# Designing a minibinder for S-adenosylmethionine decarboxylase

The target is S-adenosylmethionine decarboxylase proenzyme from Bacillota, possibly a single domain of it.

Target sequence: MRALGRHVLAEVYGCSFEILNDIKKVEEIMVKAALEAGAEIREVCFHKFSPQGVSGVVVISESHLAIHTWPELGYAAVDVFTCGERVNPWDACRYLTEKFKAADVHATEIERGVIEPPQAAAVNL

Starting binder sequence: EEPYKVFVYMDDLDKDEAEAIAKALSEEGLKNPQVVKSSGGYMVVLVAELTEEEIEELAKKYGAKIEKR

Every structure here, and every verdict on whether a change helps or hurts binding, is computed rather than measured.

## Round 1: Y9→F, V45→I, R69→H

Together, the binder changes Y9→F, V45→I and R69→H are far inferior by the score to the starting design, our initial baseline. In that design, Y9 lies against the target's helical E28, V31 and K32, V45 touches target L35, and R69 forms a salt bridge with target E36. The variant cannot be placed reliably on the target, so we cannot tell which change is responsible.

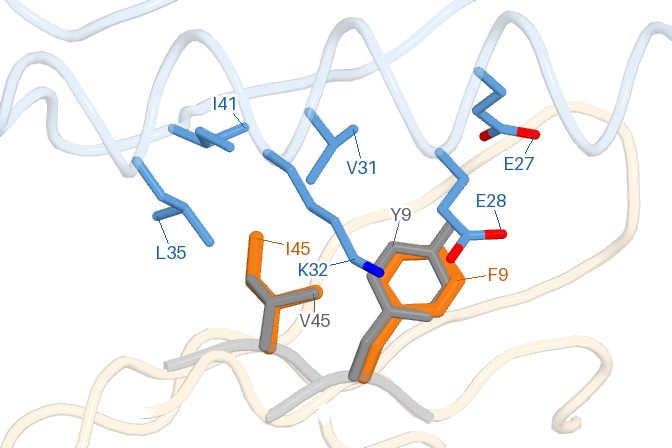
Y9→F and V45→I near target E28, V31, K32 and L35, with old side chains gray, new ones orange and target residues blue. Throughout, dashed lines are the polar contacts of just the one model drawn; the description keeps to bonds found in a majority of the models.

## Round 2: F7→V

The score rates F7→V inferior. From the binder's first strand, F7 rests on target K32, L35, E36 and Y95. Valine keeps only L35 and E36, which suggests that it is too short to span this patch between two helices.

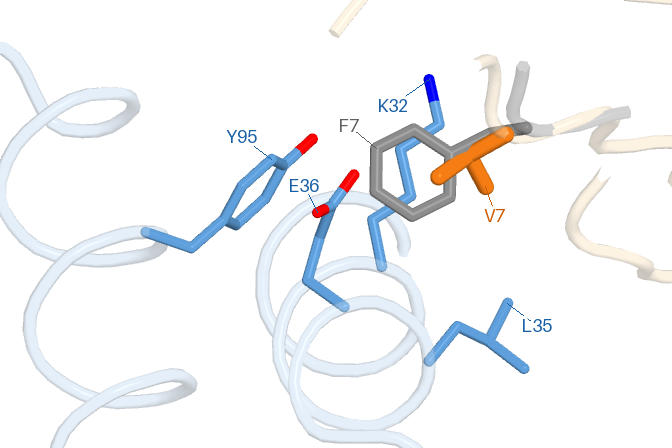
F7→V with target K32, L35, E36 and Y95.

## Round 3: K37→N

K37→N, in the binder's second strand, is also inferior. The backbone of K37 hydrogen-bonds to that of target V44, whereas N37 only grazes it, although binder S38 gains a bond to target E27. Asparagine is a poor strand former and may unsettle the local backbone.

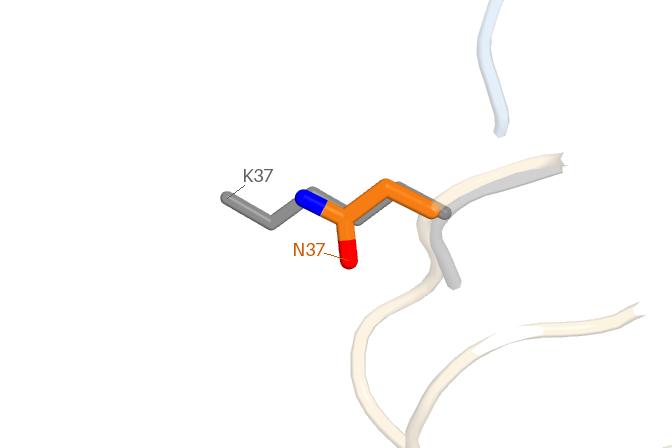
K37→N, with no target residue near enough to be drawn.

## Round 4: V47→T

With V47→T the score is essentially level, and the baseline stays. Both side chains, on the binder's third strand, only brush target L35. Threonine has much the same shape as valine, and its hydroxyl seems tolerable at so marginal a contact.

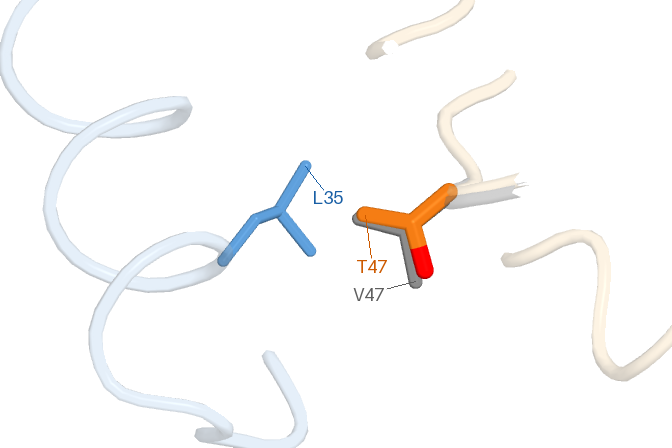
V47→T beside target L35.

## Round 5: S39→V

S39→V scores about the same as the baseline and is not adopted. In a binder loop, S39 hardly reaches target F46. Valine settles against target I23 and E27, with a backbone hydrogen bond to the latter, and binder V45 picks up target V31. However, binder V36 leaves target E43, and binder K37 loses its backbone bond to target V44. Gains and losses appear to cancel.

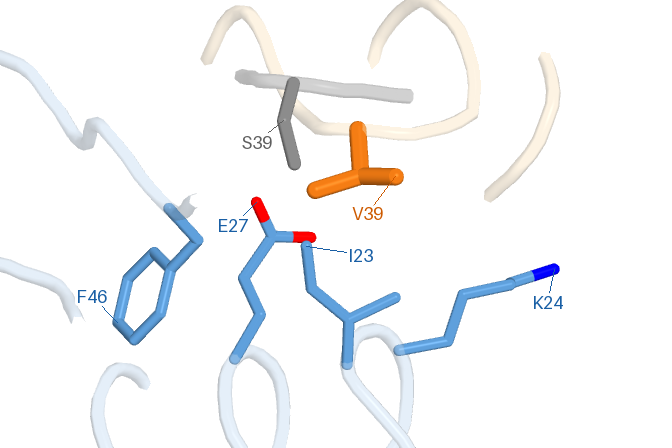
S39→V among target I23, K24, E27 and F46.

## Round 6: K65→S

K65→S is superior by the score and enters the baseline. Lysine and serine alike make only glancing contact with target E28 from the binder's fourth strand, so the contacts do not explain the gain. Removing a positive charge near a helix bearing target K32 may help, but that is conjecture.

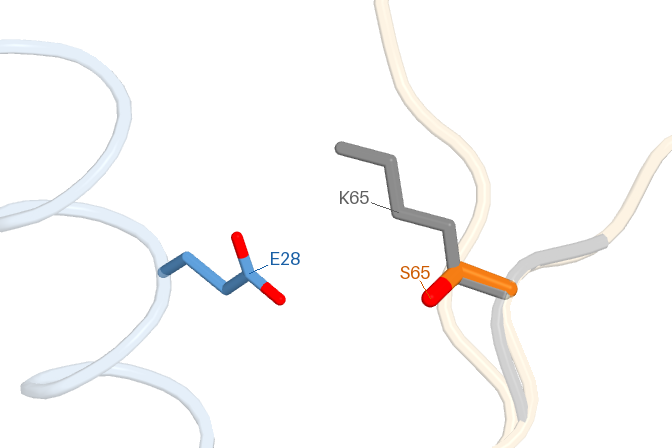
K65→S beside target E28.

## Round 7: D11→P, S39→T, E67→D

The combination of D11→P, S39→T and E67→D proves far inferior. Proline gives up the salt bridge from binder D11 to target K24, while T39 gains a hydrogen bond to the backbone of target F46. Binder E67 pairs with target K32 and K99 and hydrogen-bonds to Y95; the shorter aspartate misses K99.

New hydrogen bonds from binder Y9 and S65 do not rescue the design. The lost charge pairs are plausible causes, but this round cannot separate the changes.

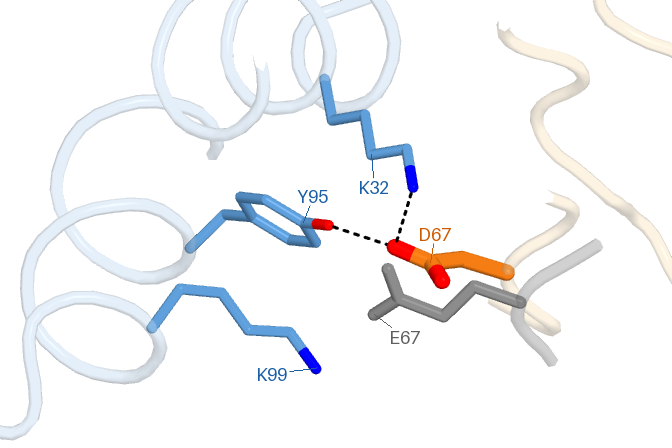
E67→D with target K32, Y95 and K99.

## Round 8: F7→Y, Y9→Q, V45→I

Making F7→Y, Y9→Q and V45→I at once gives a far inferior score. Binder Y7 keeps its packing and adds a hydrogen bond to target E36, and I45 extends from target L35 to V31 and I41. Binder Q9, however, retains only target E28, abandoning V31 and K32, and the bridge from binder D11 to target K24 disappears. Losing the broad ring at position 9 may be costly, though no change is isolated.

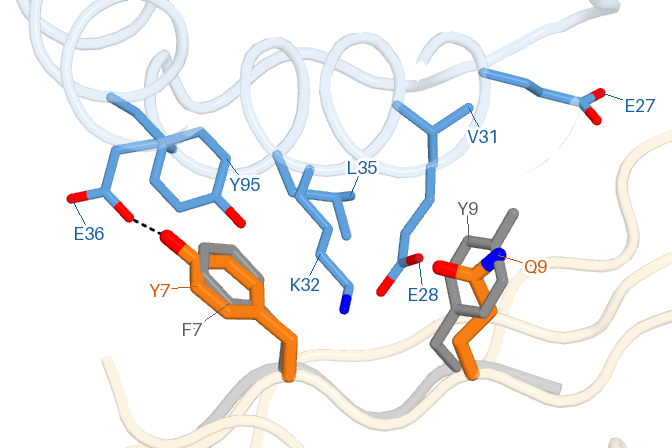
F7→Y and Y9→Q facing target E28, V31, K32, L35, E36 and Y95.

## Round 9: D11→P, D12→E, G40→R

By the score, D11→P, D12→E and G40→R together are superior, and all three join the baseline. In the binder's loops, P11 again surrenders a salt bridge to target K24, but E12 preserves the one made by D12. Where glycine had no lasting contact, R40 lies along target I23, K24 and E27, pairing with E27 despite the like charge of K24.

Binder Y9 and S38 also gain hydrogen bonds to target E27. The credit belongs to the set, but proline at 11 is evidently tolerable.

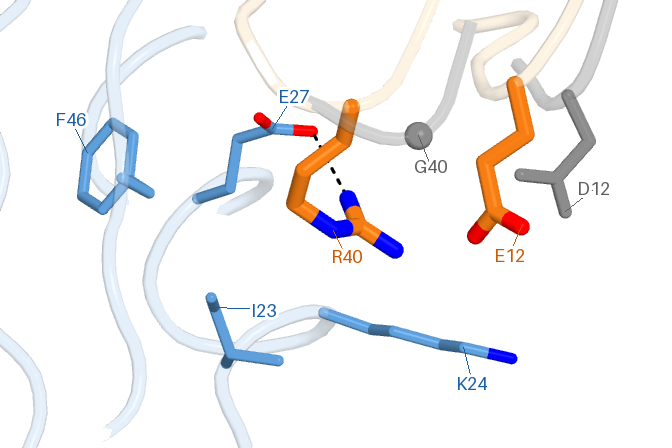
G40→R and D12→E near target I23, K24, E27 and F46.

## Round 10: Y9→V, V36→N, E67→I

Y9→V, V36→N and E67→I yield a far inferior design, with no dependable placement on the target. The baseline uses binder Y9 to cover target E28, V31 and K32, V36 to pack against target I41 and E43, and E67 to pair with two target lysines. Losing a ring, a hydrophobic side chain or a charge could each contribute.

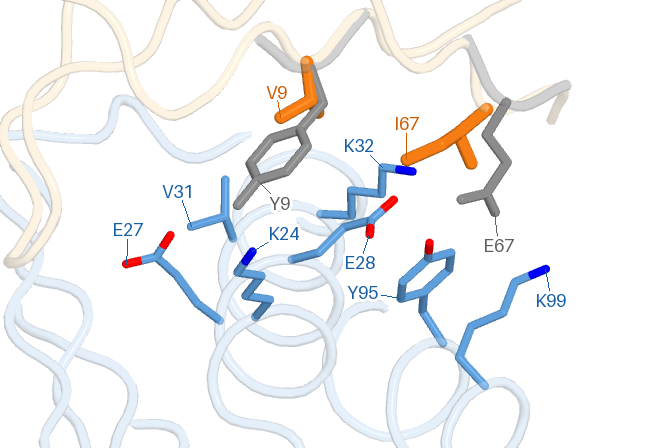
E67→I and Y9→V, laid onto the baseline's pose, near target E28, V31, K32, Y95 and K99.

## Round 11: E67→D

On its own, E67→D is far inferior by the score. Binder D67 still bonds to target Y95 and K99, but touches K32 without forming a salt bridge. In round 7 it kept the K32 bridge and lost K99. The likely lesson is that aspartate, one methylene shorter, can serve either lysine, while glutamate reaches both.

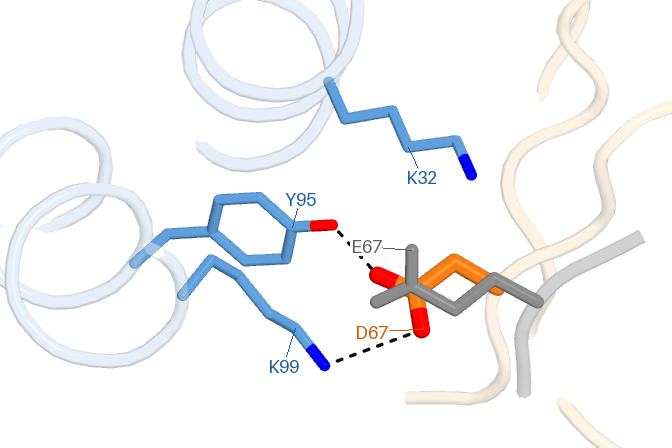
E67→D with target K32, Y95 and K99.

## Round 12: S38→I

The score for S38→I is far inferior. Isoleucine keeps this binder loop position against target V44 but cannot hydrogen-bond to target E27. Binder Y9 also loses its bond to E27, and binder S39 loses its backbone bond to target V44 and its contact with C45. Such scattered losses suggest that the bulky, branched side chain displaces the loop, beyond simply removing a hydroxyl.

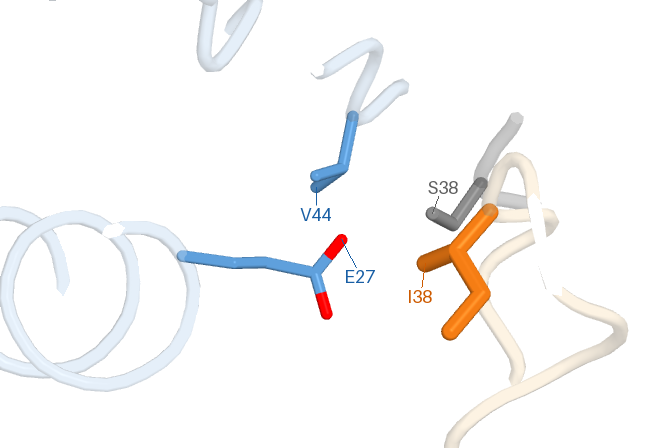
S38→I with target E27 and V44.

## Round 13: R40→N

R40→N leaves the score about even, so arginine stays. Binder N40 makes no persistent contact, giving up target I23, K24 and E27. The salt bridge thus seems dispensable, perhaps because repulsion from K24 offsets it.

The bonds from binder S38 to target E27 and from binder S39 to target V44 vanish here too, so their loss alone is unlikely to explain round 12.

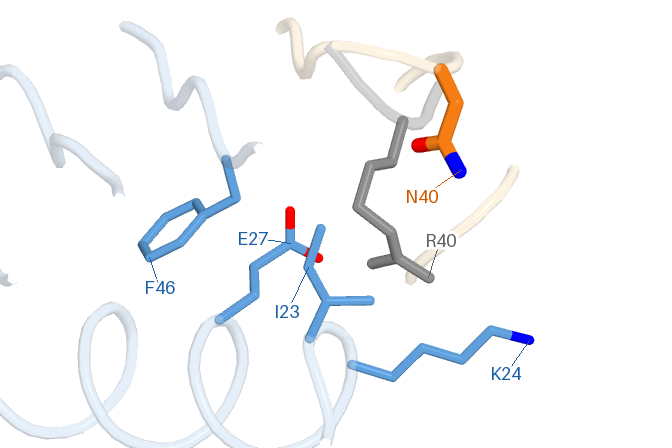
R40→N near target I23, K24, E27 and F46.

## Round 14: Q34→L, K37→R, R40→K

Taken together, Q34→L, K37→R and R40→K are far inferior. Binder Q34 hydrogen-bonds to the backbone of target I41, which leucine's side chain cannot do. R37 keeps its backbone bond to target V44 and adds contact with E43, while K40 drifts clear of the target. Binder V45 also leaves target L35. Since the contacts at 40 were expendable in round 13, the missing glutamine bond is a reasonable, though unproven, suspect.

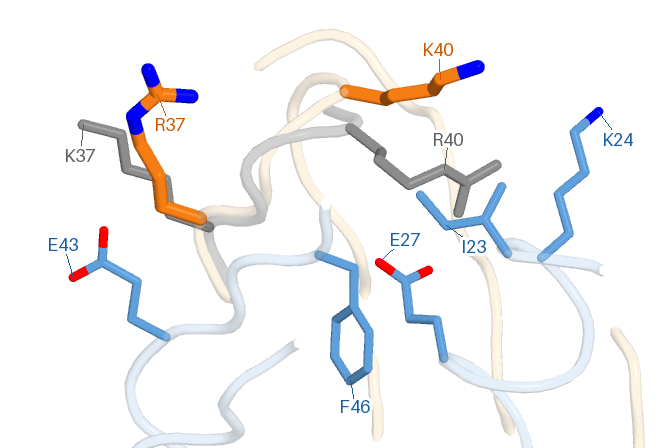
K37→R and R40→K near target I23, K24, E27, E43 and F46.

## Round 15: E12→S

E12→S comes out inferior by the score. The short, neutral serine loses the salt bridge to target K24, and binder S38 and R40 each lose a contact with target E27. With proline at 11, E12 is this loop's remaining link to K24, which probably explains why it matters.

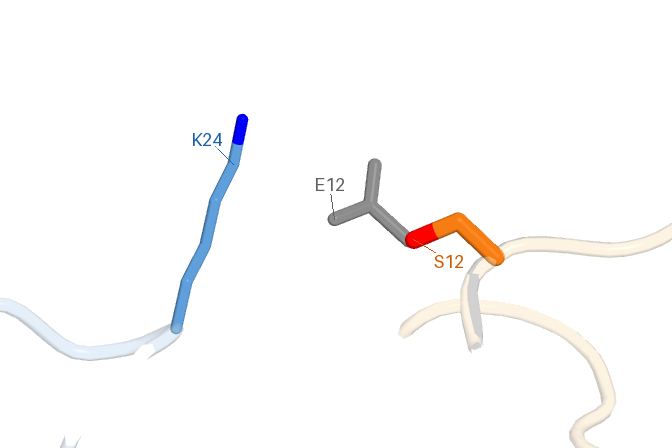
E12→S near target K24.

## Round 16: F7→L

The score finds F7→L superior, and it is carried forward. Binder L7 covers the same target residues as phenylalanine: K32, L35, E36 and Y95. Around it, binder K5 gains a salt bridge to target E36, V47 packs against target L35, and S65 bonds to target K32. Binder E67 also moves away from the like charge of target E28. Leucine apparently offers the reach that valine lacks, while perhaps letting the surfaces settle together better than a rigid ring does.

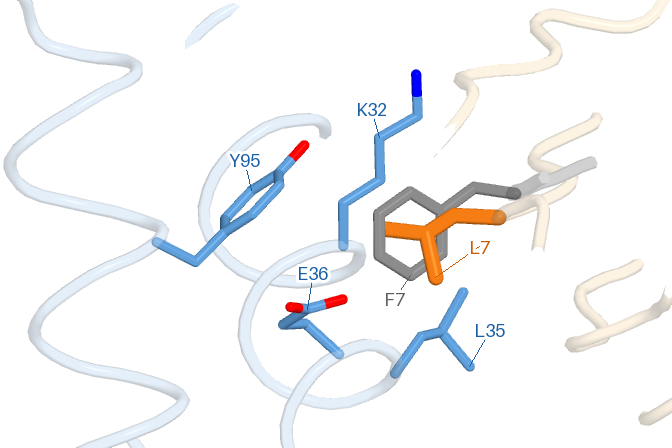
F7→L with target K32, L35, E36 and Y95.

## Round 17: R69→K

Although it preserves the charge, R69→K is inferior and is set aside. At the binder's C-terminus, R69 rests on target E36 and Y95 and forms salt bridges with E36 and E98, despite nearby K99. Lysine retains only the E36 bridge, and binder K5 loses its own bridge to that residue. Arginine's broad, flat guanidinium group seems better able to engage several partners.

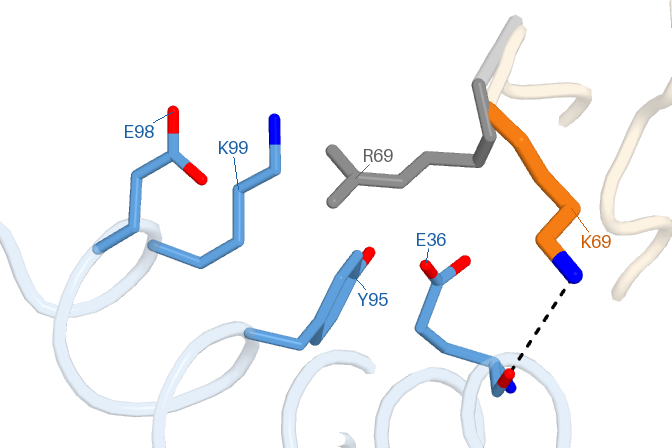
R69→K with target E36, Y95, E98 and K99.

## What this target wants from a binder

The best design is that of round 16, carrying F7→L, D11→P, D12→E, G40→R and K65→S. It is far superior to the start by the score, and its interface is predicted with confidence.

Final binder sequence: EEPYKVLVYMPELDKDEAEAIAKALSEEGLKNPQVVKSSRGYMVVLVAELTEEEIEELAKKYGASIEKR

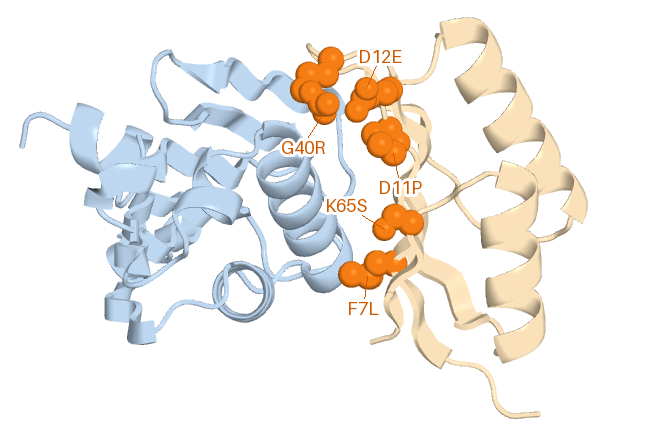
The whole final complex, with the target pale blue, the binder pale orange and side chains that differ from the start as orange spheres.

On the target's helical face, the predictions favor leucine at binder position 7, over valine or phenylalanine, to cover target K32, L35, E36 and Y95. Binder Y9, M43, V45 and V47 extend the packing around target V31 and L35. Every design that replaces Y9 fares badly, though always alongside other changes.

Around this patch, the predictions favor charged side chains of the right length and shape: binder E67 for target K32 and K99, R69 for target E36 and E98, and an acid at 12 for target K24. Serine is preferred to lysine at binder position 65.

Along the target's strand, the modelled interface uses binder Q34 to bond to the backbone of target I41, binder V36 for packing, and the backbones of binder K37 and S39 to pair with target V44. Binder position 38 appears to need a small residue, while 39, 40 and 47 each tolerate a substitution.

For predicted binding, avoid valine at 7, serine at 12, asparagine at 37, isoleucine at 38, aspartate at 67 and lysine at 69. The last two show that keeping a charge does not guarantee keeping its partners.